# A minibinder against cytochrome C551

The target is cytochrome C551 from Thermoactinomycetaceae.

Target sequence: MLKSKKLFLIVAMSTVLLAACGSNQSAKTDQPGQAQEASLAPEEIYANNCSSCHGGNLEGRIGPNLEKIGGKMSKDQISKIIKDGKGSMPSQMQLSDQAREKLSNWLAEKK

Starting binder: DERRIRRAFIDEFRAFPRARGRPPPPERVFRRYFRYLLENDLVMAFGNYLQQLELNRRRGLPPQYPSAGMPPRKRRGFRRLLRDPEMRRLIGQ

A model of the two together, with the target as the first chain:
Amino acid sequence: MLKSKKLFLIVAMSTVLLAACGSNQSAKTDQPGQAQEASLAPEEIYANNCSSCHGGNLEGRIGPNLEKIGGKMSKDQISKIIKDGKGSMPSQMQLSDQAREKLSNWLAEKK
Amino acid sequence: DERRIRRAFIDEFRAFPRARGRPPPPERVFRRYFRYLLENDLVMAFGNYLQQLELNRRRGLPPQYPSAGMPPRKRRGFRRLLRDPEMRRLIGQ
């Protein structure tokens, strides 16, 4: 008969580590800082996540100009590109759904 | 427009060590890294990584970068670049 008493002690100790209560409030992903980004104005979300490639005023840098992007793409198309990436542009998985939707709406207004 | 993208990359990459009180690396080092990034289609991903690195540093968070959805060859090349000791010194890792 196996000495299984040691396994019981290990199982009992491991359950305490899962008691991270109250983590279900608004974060839908594992990325740190997502809740903080979701509370920001879309201009600030853009400045924090996009401006290094697209410029602080949407003028383009490494990435293309976005000043008239809302006349070229719908909000849903913009949101999908931000979520999944496209070509050389990486996906922006650090953004929660809420932050991405705010950013996408704001970009869709640029005509 | 490779020339515009190259200039934007050099300007950004020089700013990173200067903000940490270090001299910028020689032009040949910038040119070598830019060539590598361009050939492996990583220029935008690297720029995005640097922006997130600085943002997370100010927030007291660990570095984050998008790797989900990156093709395996591109992801391997990106990981190799970020583990390079010279690159790590240049970006303060």
């Amino acid at each position: 008969m196996l000495k299984s008493k040691k396994l019981f002690l290990i199982v009992a100790m491991s359950t305490v580590l899962l008691a991270a209560c109250g983590s279900n409030q608004s974060a839908k992903t594992d990325q740190p800082g997502q809740a903080q980004e979701a509370s920001l104005a879309p201009e600030e979300i853009y400045a924090n996540n996009c401006s290094s490639c697209h410029g602080g005023n949407l003028e383009g840098r490494i990435g293309p100009n976005l000043e008239k992007i809302g006349g070229k793409m719908s909000k849903d198309q913009i949101s999908k590109i931000i979520k999944d990436g496209k070509g050389s542009m990486p996906s922006q998985m650090q953004l929660s759904d809420q932050a991405r939707e705010k950013l996408s709406n704001w970009l869709a207004e640029k005509k | 427009d490779e020339r515009r993208i190259r200039r934007a990359f050099i300007d950004e990459f020089r700013a990173f060590p200067r903000a940490r009180g270090r001299p910028p690396p020689p032009e040949r080092v910038f040119r070598r890294y830019f060539r590598y990034l361009l050939e492996n289609d990583l220029v935008m991903a690297f720029g995005n990584y640097l922006q997130q690195l600085e943002l997370n540093r100010r927030r007291g968070l660990p570095p984050q970068y998008p790797s989900a959805g990156m093709p395996p060859r591109k992801r391997r090349g990106f990981r190799r670049l970020l583990r390079d000791p010279e690159m790590r010194r240049l970006i303060g890792q």

Every structure and every effect on binding described here is predicted by computation, and none has been measured.

## Helix 1 and the polar middle of helix 3

The first step, R14E, is predicted to be neutral relative to the template, meaning the best design so far, on which each step is made. Neither arginine nor glutamate at this position in the binder's helix 1 keeps a contact with the target, which may be why reversing the charge matters so little. Only replacements that improve the ranking are carried forward, so R14 stays.

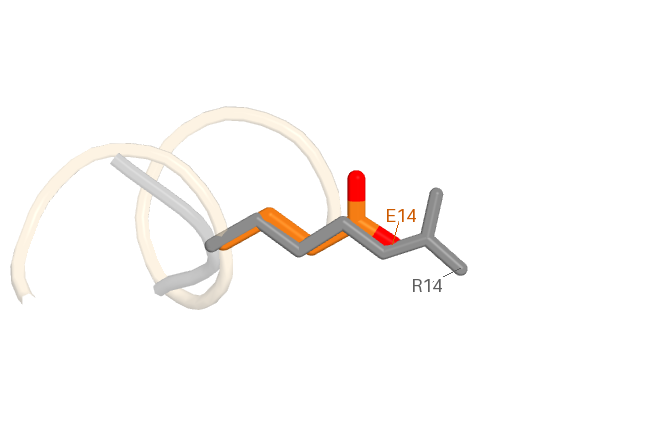
R14E, with the old binder laid onto the new pose, the old side chain gray and the new one orange; target residues, blue in close-ups, are too distant to appear. Each close-up shows one of several predicted models, with close polar atoms joined by dashes; only those that persist from model to model count as bonds in the text.

N48T, in helix 3, ranks worse. The binder's asparagine lies against target P90 and hydrogen-bonds to target Q92, whereas threonine only grazes them. Binder Q51 also loses its bond to the backbone of target C50, and binder Q64 leaves target P32. The shorter, branched threonine probably cannot place a polar group where the amide reaches.

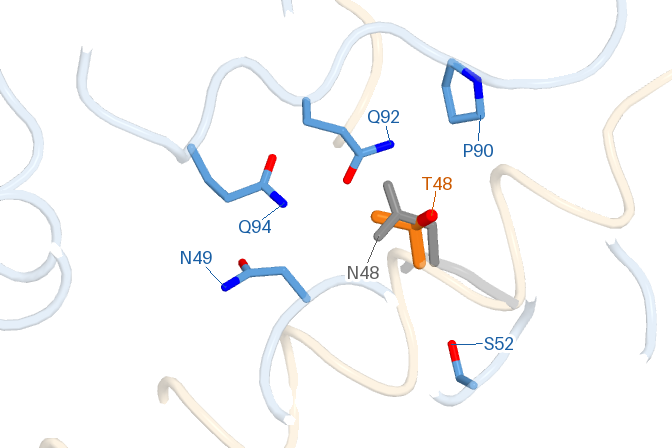
N48T among target N49, S52, P90, Q92 and Q94.

Q51A+Q64G comes out far behind in the prediction. In the template, binder Q51 hydrogen-bonds to the backbone of target A47, N48, C50 and S52 and to the side chains of S51 and S52, while Q64, in a binder loop, rests on target P32. The variant cannot be placed reliably on the target, and this step alone cannot apportion the loss between the replacements.

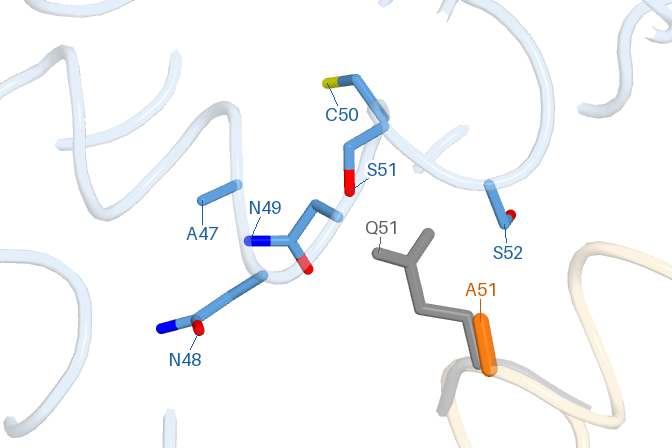
Q51A, laid onto the earlier pose, beside target residues A47 through S52.

## Helix 1 opposite target R61

E12G is predicted to be strongly deleterious. It removes the salt bridge between binder E12 and target R61, and no dependable bound arrangement emerges. Glycine also tends to loosen helices, so the missing charge need not be the cause.

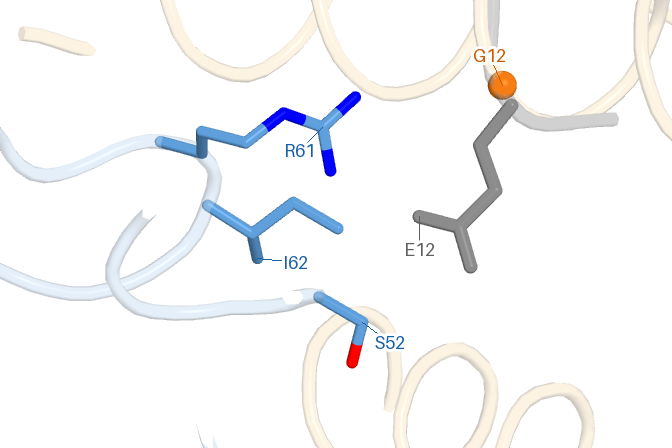
E12G, laid onto the earlier pose, with target S52, R61 and I62.

E12R gives a poorer predicted binder. The salt bridge disappears and the arginine finds no lasting partner, plausibly because target R61 repels it. Elsewhere, binder Q51 loses its bond to the backbone of target C50, and binder Q64 its contact with target P32.

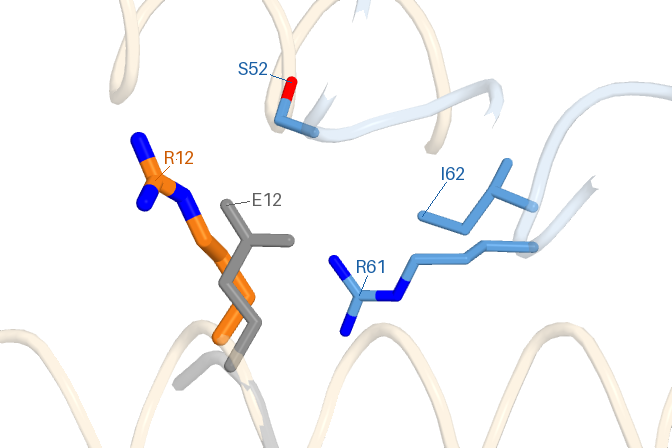
E12R near target S52, R61 and I62.

E12F ranks about level with the template, which keeps E12. Phenylalanine merely brushes target S52 and R61, and both the salt bridge and the contact of binder Q64 with target P32 are lost. Taken together, the replacements at position 12 suggest that the bridge is dispensable, provided the residue supports the helix and brings no positive charge.

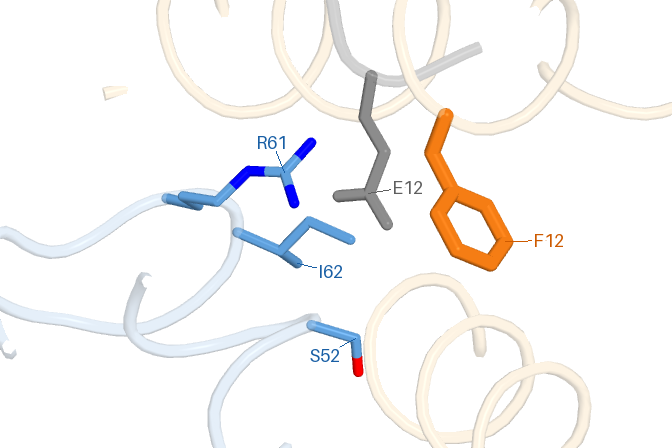
E12F near target S52, R61 and I62.

## Along the binding face of helix 3

L55F+L61Y ranks far worse. The binder's L55 sits against target N48, and its loop residue L61 against target P32; with both made aromatic, the prediction settles on no trustworthy complex. The rings may be too bulky for these sites, though neither replacement can be blamed individually.

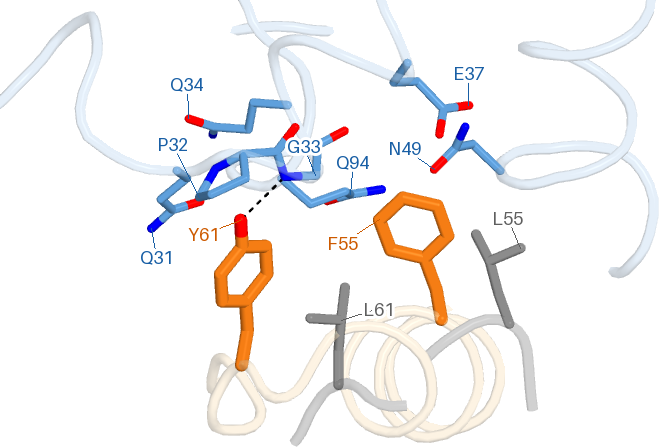
L55F+L61Y with nearby target residues, including P32, G33, E37 and N49.

Q51A on its own is predicted to be very harmful. Alanine cannot supply the glutamine's hydrogen bonds to the target's A47–S52 stretch, and the binder's placement again becomes uncertain. This replacement is thus sufficient for a large loss without Q64G. An amide both donates and accepts hydrogen bonds, which probably suits this patch of backbone groups and serine hydroxyls.

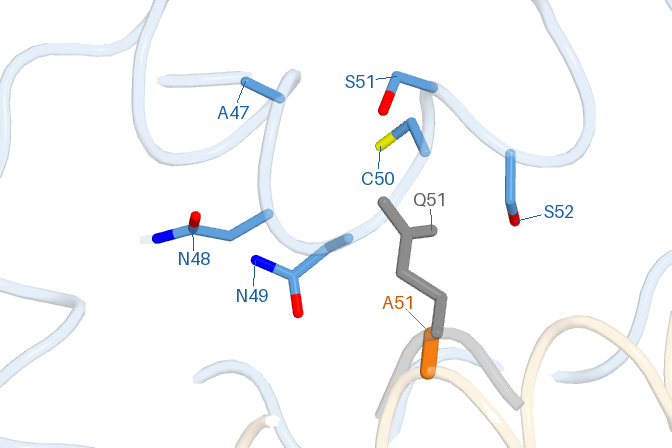
Q51A alone, laid onto the earlier pose, facing target residues A47 through S52.

L55Q also falls far behind the template. The leucine's contact with target N48 gives way to a model too uncertain for contacts to be read. Although its partner is polar, position 55 seems to need a nonpolar surface, perhaps to shelter the neighbouring hydrogen bonds.

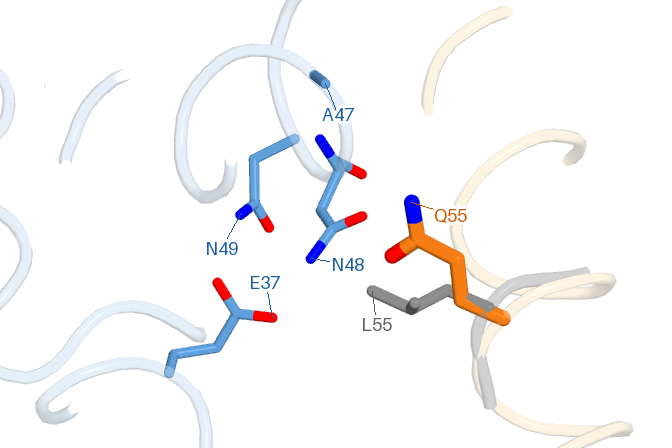
L55Q, laid onto the earlier pose, with target E37, A47, N48 and N49.

V43P makes a much poorer predicted binder. Binder V43 has a hydrophobic contact with target I62, and the proline variant has no well-defined position on the target. Proline lacks a backbone NH and restricts the chain, so it may distort the beginning of helix 3 as well as alter that contact.

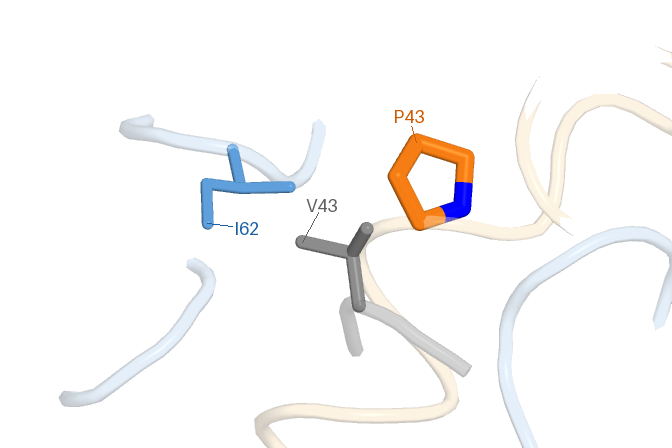
V43P next to target I62.

## The surface of helix 1

R6E+D11E comes out ahead in the prediction, and both replacements enter the template. Neither binder position touches the target steadily before or after this step, so direct contacts do not explain the gain. A lower positive charge could help this arginine-rich binder, and glutamate favors helices more than aspartate does, but the contributions cannot be separated.

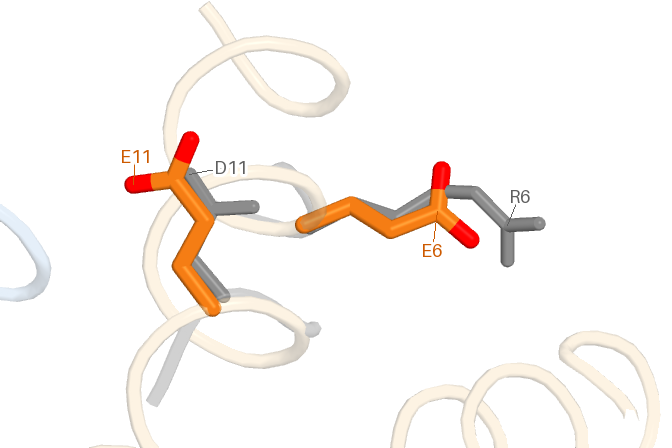
R6E+D11E, with no target residue near enough to be drawn.

## The end of helix 3 and the following loop

R59N ranks far below the new template. Binder R59 lies along target Q36, hydrogen-bonds to it and forms a salt bridge with target E37. Asparagine retains none of this, and binder L61 also parts from target P32. Length and positive charge probably both help secure this edge of the interface.

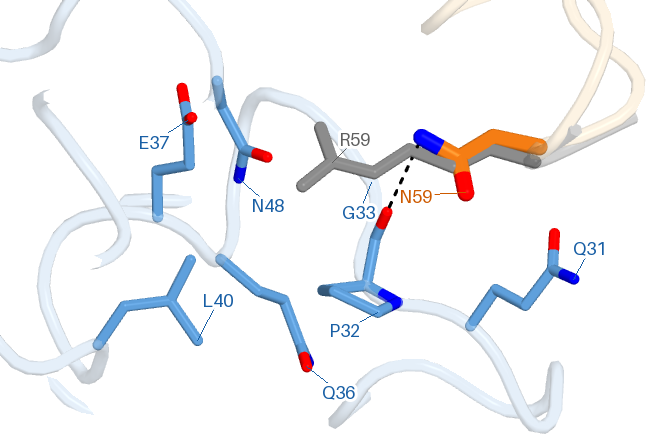
R59N with surrounding target residues, including P32, Q36, E37 and L40.

L61M is predicted to be deleterious. The binder's leucine rests against target P32, whereas methionine meets target G33 instead. A branched side chain may fit the proline ring better than a flexible, linear one of similar hydrophobicity.

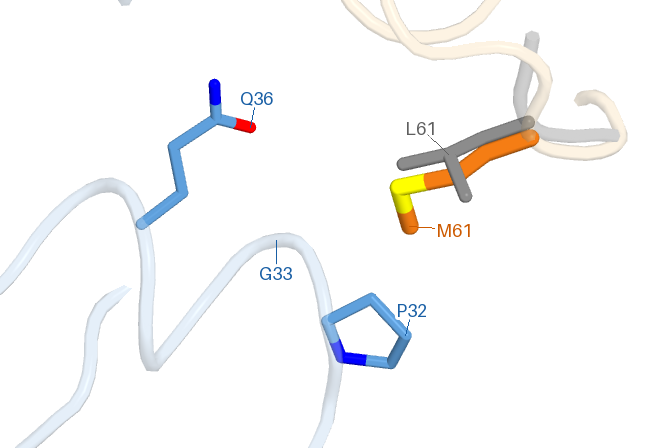
L61M beside target P32, G33 and Q36.

## The patch around target S52, C53 and I62

A8W, in helix 1, comes out far behind. Binder A8 touches target R61 and hydrogen-bonds to it through the backbone; tryptophan spreads over target C53, R61 and I62 and bonds to the backbone of S52. Meanwhile, binder M44 trades target G63 for I62, and binder Q51 loses its own bond to the S52 backbone. The large ring appears to gain its contacts at the expense of the surrounding fit.

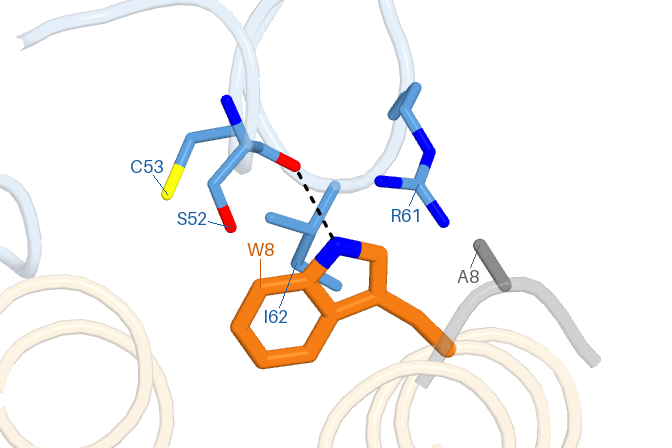
A8W among target S52, C53, R61 and I62.

G47T yields a far better predicted binder and joins the template. The glycine in binder helix 3 offers only a backbone hydrogen bond to target S52. Threonine instead nestles against target S52, C53 and I62, and binder N48 gains a bond to the backbone of target N49. A small side chain bearing both a methyl and a hydroxyl probably fills unused space on this partly polar surface.

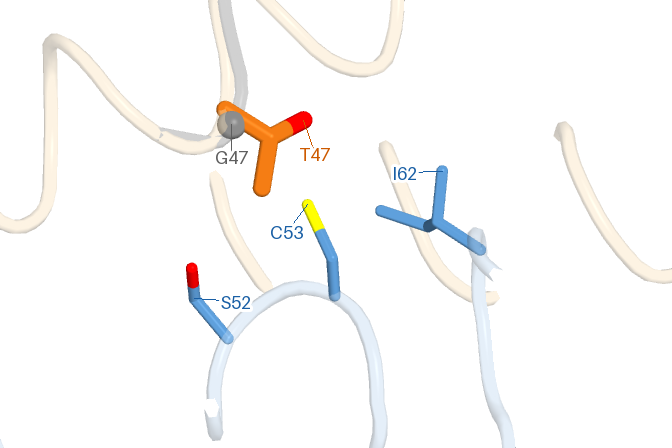
G47T with target S52, C53 and I62.

## The far end of helix 1

P17L is predicted to be beneficial and is kept. Neither residue has a persistent target contact. Elsewhere, binder E12 now leans on target R61 and binder K74 bonds to the backbone of target G87, while binder A8 loses its backbone bond to R61. The effect is presumably indirect, perhaps because helix 1 is more regular without proline.

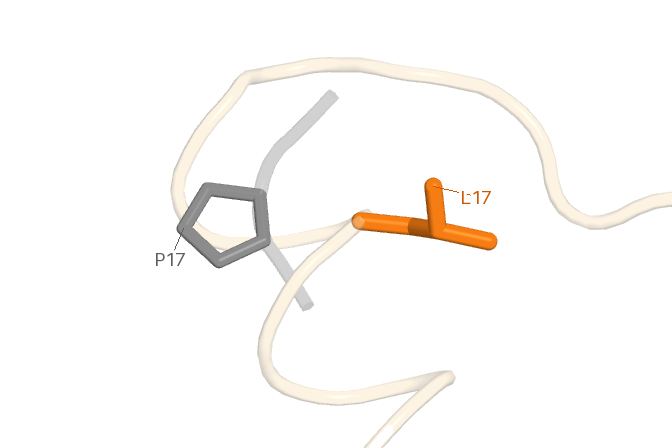
P17L, with no target residue within drawing distance.

## The interface as a whole

The best design carries R6E+D11E+P17L+G47T and ranks far better than the start. Its interface is modelled with confidence, and in it binder E11 joins E12 in forming a salt bridge with target R61.

Final binder: DERRIERAFIEEFRAFLRARGRPPPPERVFRRYFRYLLENDLVMAFTNYLQQLELNRRRGLPPQYPSAGMPPRKRRGFRRLLRDPEMRRLIGQ

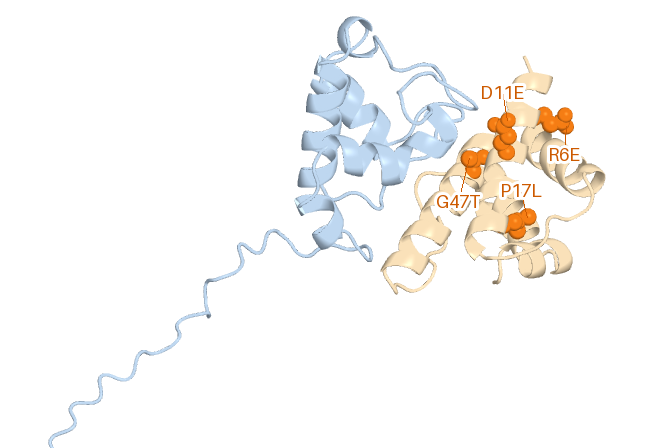
The whole final complex, with the target pale blue, the binder pale orange and the side chains that differ from the start as orange spheres.

The predictions favor a binder whose helix 3 carries much of the interface. They prefer the amides of N48 and Q51 for hydrogen bonding, the aliphatic V43 and L55 on either side, and a compact threonine at 47 against target S52, C53 and I62. At the edge, they favor the long, positive R59 facing target Q36 and E37, and leucine at 61 against target P32. Binder D41, M44 and Q52 also make contacts, but their preferences are untested.

In helix 1, the predictions favor a small residue at 8, glutamate or phenylalanine at 12, leucine over proline at 17, and the glutamates at 6 and 11 taken as a pair. They disfavor tryptophan at 8, glycine or arginine at 12, proline at 43, shorter side chains at 48, 51 or 59, glutamine at 55, methionine at 61, and aromatic rings at 55 and 61 together.